Interviewer: How does a small protein grip a surface where charges and hydroxyl groups lie right beside greasy side chains? That is the problem at this mostly helical site on a DNA-binding MerR transcriptional regulator from Actinomycetes.

The target sequence is: MSFYSPAQVSEETGFSIDTLRYYEKIGLLPDVGRTAGGRRRFSDDNLNLLRLLRCLRDTGMPIADMLRFVQLLRAGEERRRERLAVLREHDRRVSEQIARLREHQRLIRHKIDVYERAGCAPGS

The starting minibinder, 74 residues long, is: PSEPERELLRVIDEPLEFLQRADRAGTPLSPEQRERLDRLFDELDEAMRRFARDERRRGGGSSSLSFIAAFSNN

This is the structural model for those sequences.
């Protein structure tokens, strides 16, 4: 069983110590252990959850949905279908964002093409 | 949603948005930024306590955020 200090977790996950404090405060990061001296001691399960939360945060999942997902995760196997529903709804939202970005990318590529033709045009 | 729930939903993102901007900057928080973050945490704590009290008064378990009341009992 591996244990990590707050500094090690921050380095491994990219979350600042203040963000870890916030996540713990609101219930996104449950079951954080303590040393005999009272210092935070993170488990592998904590790190695995943080990596998932990073993914969900970076793809724009609302904080309320992240909180619901963590609560469902702690509820175990009988809530697996509900956890899946949360992730499927998020996947749908991400797919919509990708489609919008691809449309914008098409416009950007068109503009690049216009500029490249102008750069090949005589004397302009 | 109850007034305490609306308030909690409004304030719960503020520390995260602040921290996301600081994380992207990649630098330690200034003393001024630290004070602002502490105030945001205080506001969040108050909102969470109000929500927990309202959930108990209403019989509990009616909101998607009801699990916050369980965490706030300490």
């Amino acid at each position: 069983m591996s244990f990590y200090s707050p500094a090690q977790v921050s380095e491994e996950t990219g979350f600042s110590i203040d963000t870890l404090r916030y996540y713990e405060k609101i219930g996104l990061l449950p079951d954080v252990g303590r040393t005999a001296g009272g210092r935070r001691r993170f488990s592998d399960d904590n790190l695995n959850l943080l990596r998932l939360l990073r993914c969900l945060r970076d793809t724009g999942m609302p904080i309320a949905d992240m909180l619901r997902f963590v609560q469902l995760l702690r509820a175990g196997e009988e809530r697996r279908r509900e956890r899946l529903a949360v992730l499927r709804e998020h996947d749908r939202r991400v797919s919509e964002q990708i489609a919008r970005l691809r449309e914008h990318q098409r416009l950007i590529r068109h503009k690049i093409d216009v500029y490249e033709r102008a750069g090949c045009a005589p004397g302009s | 949603p109850s007034e305490p729930e609306r308030e909690l939903l409004r304030v719960i993102d503020e520390p995260l948005e602040f921290l996301q901007r600081a994380d992207r900057a990649g630098t330690p928080l200034s003393p001024e930024q630290r004070e602002r973050l502490d105030r945001l945490f205080d506001e969040l704590d108050e909102a969470m306590r109000r929500f927990a009290r309202d959930e108990r008064r209403r019989g509990g378990g009616s909101s998607s955020l009801s699990f916050i009341a369980a965490f706030s009992n300490n």

Designer: Every structure and binding effect discussed here is computed, not measured. Each candidate carries one replacement in the incumbent, the best binder so far, and is compared with it.

Interviewer: What happens to binding when the binder carries Q20I?

Designer: Predicted binding stays level. Glutamine and isoleucine at this first-helix position both rest against target Arg57, so the amide seems dispensable. The incumbent keeps Gln20.

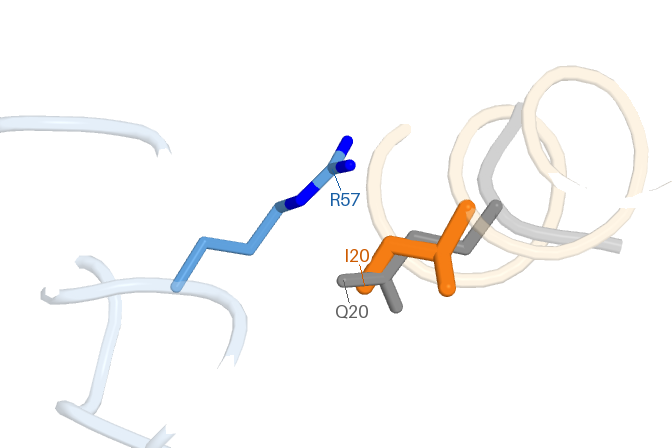
Q20I beside target Arg57, with the old side chain gray, the new one orange and target residues blue. Each close-up shows one of several predicted models, with close polar atoms joined by dashes; the discussion ignores those that don't recur across predictions.

Interviewer: Explain what L16S does to binding.

Designer: It greatly enhances predicted binding, and this candidate becomes the incumbent. In the first helix, leucine lies against target Tyr22 and Arg57, whereas serine meets target Tyr22 and Ile63. The smaller side chain may free Arg57 to pair with binder Asp23, a salt bridge present in the new model.

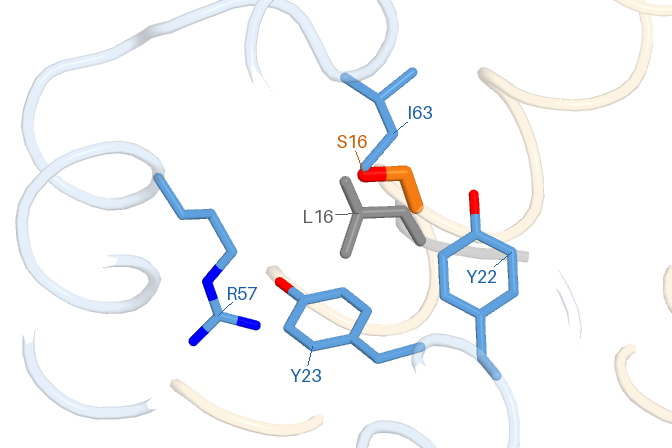
L16S among target Tyr22, Tyr23, Arg57 and Ile63.

Interviewer: Does binding survive D23T intact?

Designer: No, it is predicted to weaken sharply. The first helix's Asp23 hydrogen-bonds to target Ser16, including its backbone, and Thr19, and pairs with target Arg57. With threonine, no reliable complex emerges, plausibly because a neutral, branched side chain cannot sustain that network.

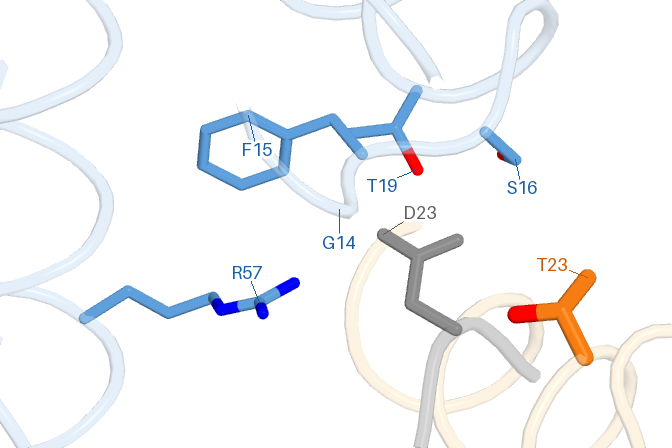
D23T near target Ser16, Thr19 and Arg57.

Interviewer: Would I12R help or hurt?

Designer: Neither, really, in the prediction. This first-helix residue hydrogen-bonds to target Tyr22 through its backbone, which arginine also does. It keeps contact with target Ile26 and adds target Leu67 without clear benefit, so Ile12 stays.

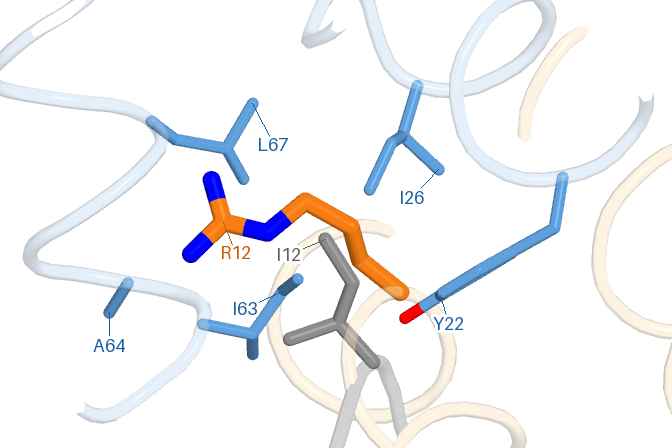
I12R near target Tyr22, Ile26 and Leu67.

Interviewer: Does L37F undermine what the incumbent does well?

Designer: Yes, modelled binding falls steeply. Both side chains reach target Asp18 from the second helix. Elsewhere, binder Ile12 loses target Ile26, while binder Asp45 gains packing against target Lys25. Perhaps the bulkier ring shifts how the binder sits.

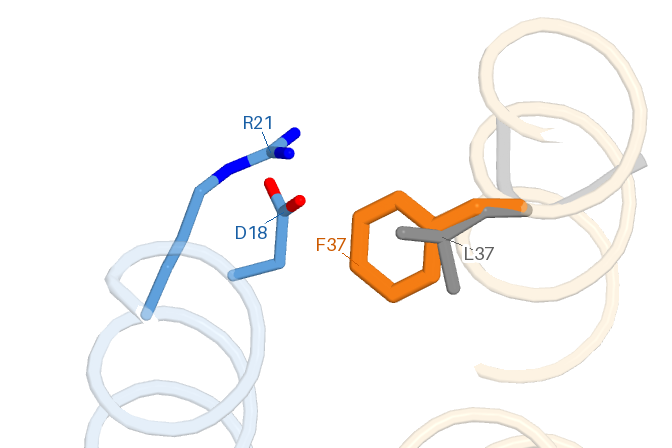
L37F beside target Asp18 and Arg21.

Interviewer: What happens with R34M?

Designer: Binding is expected to deteriorate badly. Arg34, in the second helix, forms a salt bridge with target Asp18. Methionine is long but uncharged, and the binder can no longer be placed with confidence, suggesting that the charge pair anchors it.

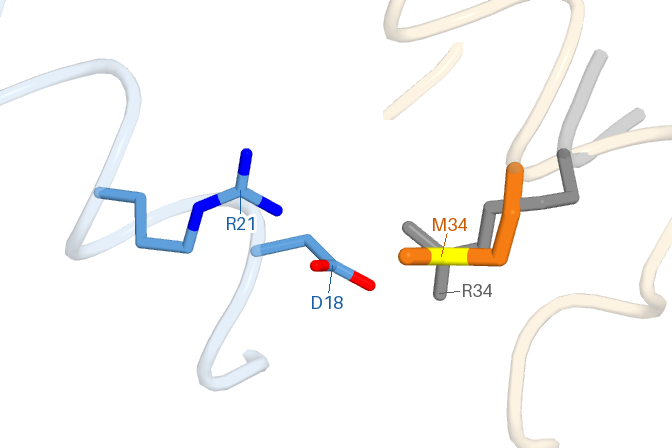
R34M beside target Asp18 and Arg21.

Interviewer: Explain the effect of D23E.

Designer: It leaves predicted binding about unchanged. Glutamate preserves the hydrogen bonds to target Ser16 and Thr19 and the salt bridge to target Arg57, and also touches target Phe15. The carboxylate apparently matters more than its reach. Asp23 stays.

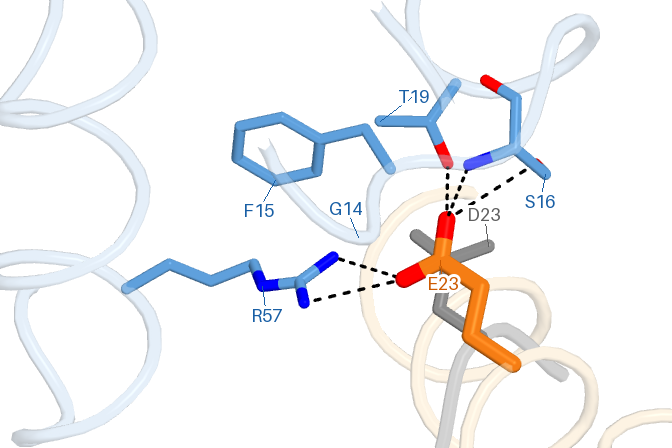
D23E near target Phe15, Ser16, Thr19 and Arg57.

Interviewer: Does binding come through D45S intact?

Designer: No, it weakens in the model. The salt bridge from Asp45, in the second helix, to target Lys25 becomes a hydrogen bond, and binder Phe41 loses contact with that lysine. A hydroxyl probably holds the lysine less firmly.

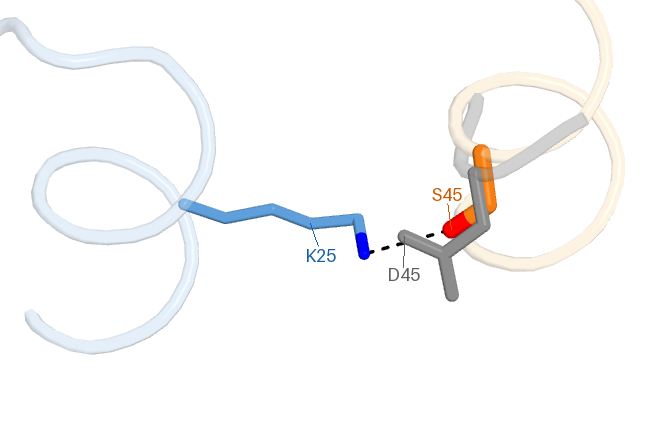
D45S beside target Lys25.

Interviewer: Would L19I help or hurt the interaction?

Designer: It is predicted to hurt a great deal. Both isomers sit against target Asp18, Thr19 and Tyr22, so those contacts don't explain it. Isoleucine branches nearer the backbone and may displace the first helix, where Ile12 loses target Ile26 and Asp13 gains target Ile63.

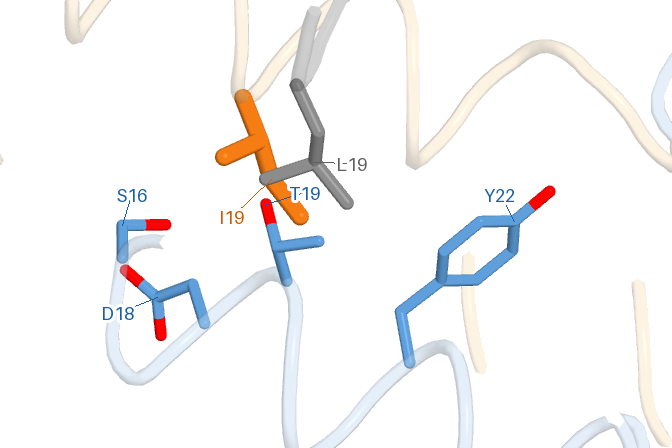
L19I among target Asp18, Thr19 and Tyr22.

Interviewer: Does L19Y undermine the incumbent's strengths?

Designer: Yes, severely, by the prediction. Leucine's contacts give way to no dependable arrangement at all. Tyrosine may be too large, and together with the isoleucine result this suggests a space selective for shape.

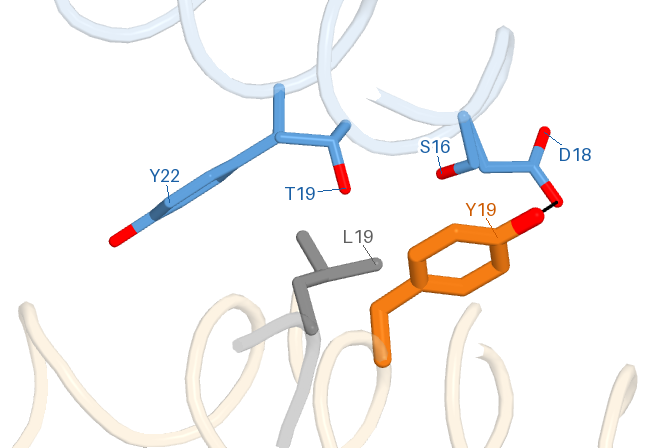
L19Y among target Asp18, Thr19 and Tyr22.

Interviewer: What happens when the binder carries D45A?

Designer: Computed binding deteriorates greatly. The salt bridge to target Lys25 goes, and alanine finds no lasting contact. Binder Phe41 also loses that lysine, and binder Ile12 loses target Ile26. Lacking even serine's hydrogen bond may explain the larger drop.

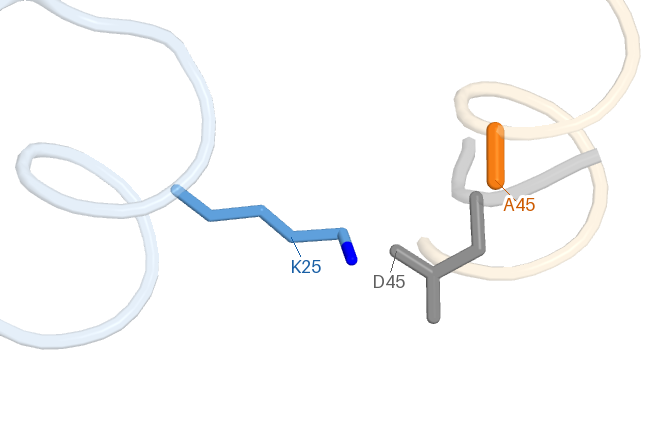
D45A beside target Lys25.

Interviewer: Explain what D45H does.

Designer: It strongly impairs predicted binding, and no trustworthy bound structure emerges. Histidine is bulky and mostly neutral, so it presumably cannot replace aspartate as a partner for target Lys25.

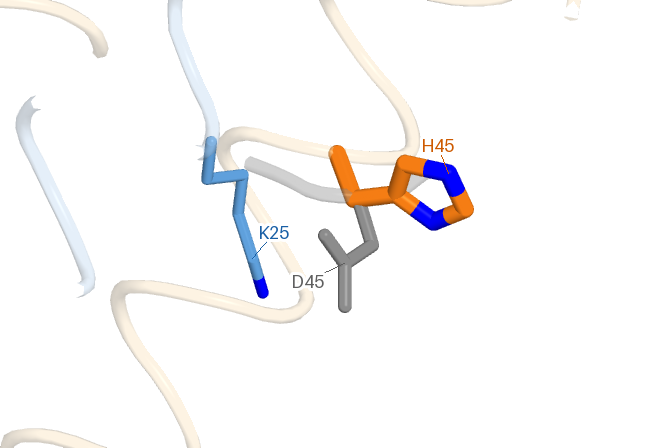
D45H beside target Lys25.

Interviewer: Does binding survive L29D intact?

Designer: No, it is expected to weaken greatly. Leu29, in a binder loop, only grazes target Asp18, and aspartate makes no stable contact. Yet binder Phe41 loses target Arg21 and Lys25. The leucine may support the helices, or the new charge may repel Asp18.

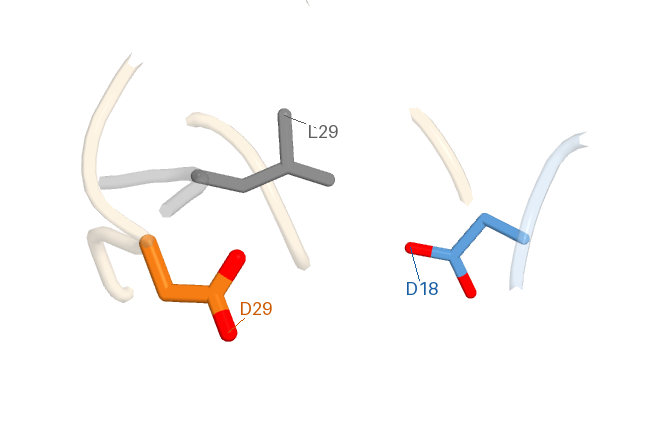
L29D near target Asp18.

Interviewer: Would F67E help or hurt?

Designer: Neither, as modelled. Phe67, in the binder's third helix, touches target Gly27, Leu67 and Gln71, while glutamate keeps only Gln71. The ring's extra contacts seem to contribute little, though the incumbent retains it.

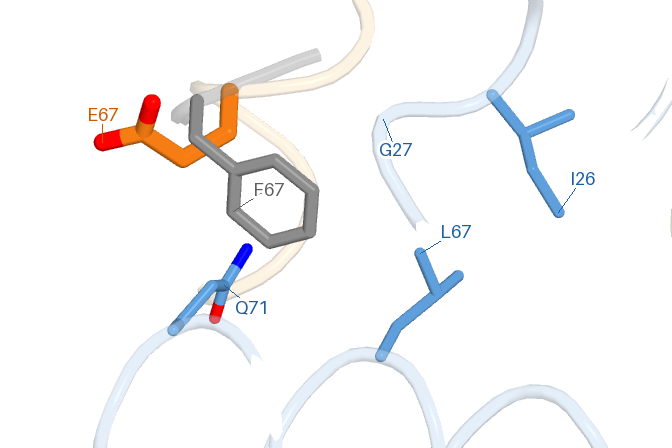
F67E near target Gly27, Leu67 and Gln71.

Interviewer: Does P15T undermine what already works?

Designer: No, it builds on it: predicted binding improves, and this candidate becomes the incumbent. Threonine, like proline, lies against target Tyr22. Binder Ser16 now hydrogen-bonds to that tyrosine and leaves target Ile63, while binder Asp23 settles against target Ser16. Removing proline may let the first helix relax into a better fit.

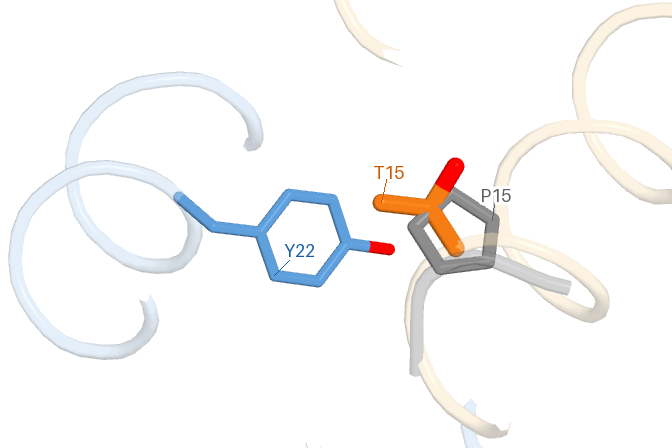
P15T beside target Tyr22.

Interviewer: What happens to binding with D13L?

Designer: It is predicted to stay level. Asp13, in the first helix, just brushes target Ile63. Leucine makes fuller contact, and binder Ser16 reaches Ile63 again, but this brings no evident advantage. Asp13 stays.

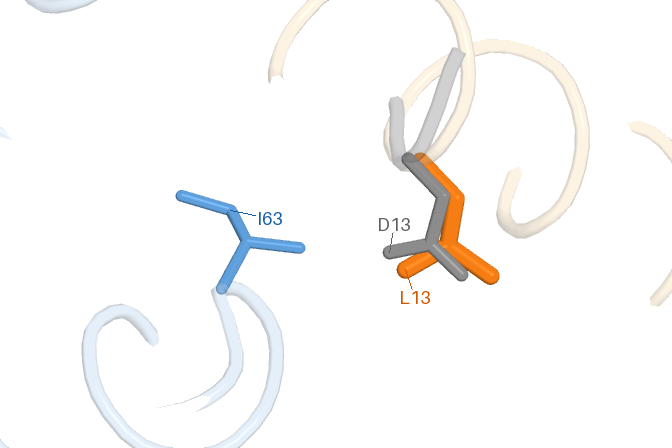
D13L beside target Ile63.

Interviewer: Explain what S72A does to binding.

Designer: It leaves computed binding essentially unchanged. Neither residue in this loop near the binder's end engages the target consistently, so there is probably little to gain or lose. Ser72 stays.

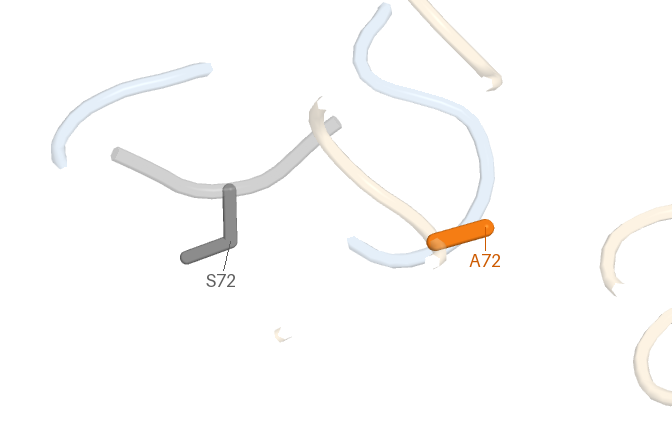
S72A, with the old binder laid onto the new pose and no target residue close enough to draw.

Interviewer: Does binding survive L37I intact?

Designer: No, the prediction is weaker. Binder Leu37 rests against target Asp18, and isoleucine loses that contact. Since phenylalanine keeps it and fares worse still, leucine's particular shape seems to matter.

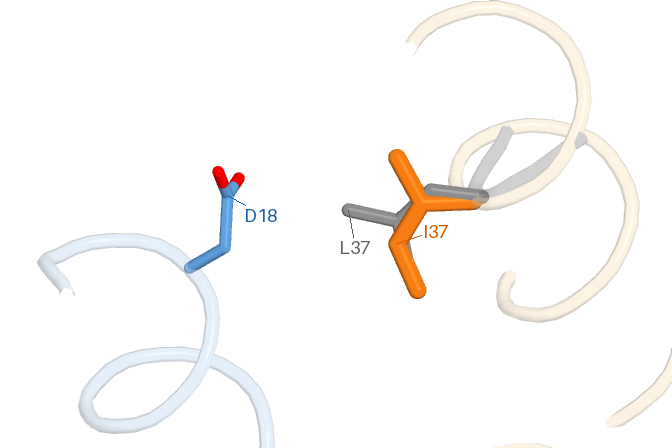
L37I near target Asp18.

Interviewer: Which design comes out best overall?

Designer: The one carrying L16S and P15T. It is predicted to bind far better than the start, with a confidently modelled interface.

Its sequence is: PSEPERELLRVIDETSEFLQRADRAGTPLSPEQRERLDRLFDELDEAMRRFARDERRRGGGSSSLSFIAAFSNN

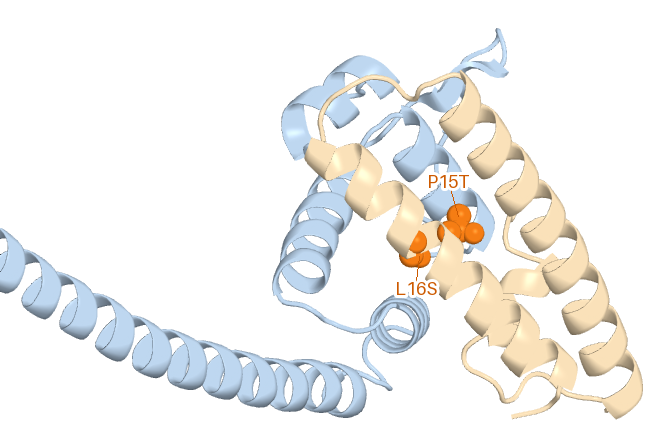
The final complex, with the target pale blue, the binder pale orange and side chains that differ from the start as orange spheres.

Interviewer: So what does this target want from a binder?

Designer: The predictions favor matched charges around closely fitted leucines. Binder position 23 wants a carboxylate, aspartate or glutamate, for target Ser16, Thr19 and Arg57. Position 34 wants arginine opposite target Asp18, and position 45 aspartate opposite target Lys25. Leucine is preferred at binder positions 19 and 37, and at 29 in the loop.

Around target Tyr22, the models favor threonine at binder position 15 and serine at 16, with binder Phe41 and Leu44 supplying hydrophobic contact. Binder positions 12, 13, 20, 67 and 72 each tolerate the one replacement tried. The predictions argue against neutralizing the charged anchors, putting aromatic or beta-branched residues at 19 or 37, and placing aspartate at 29.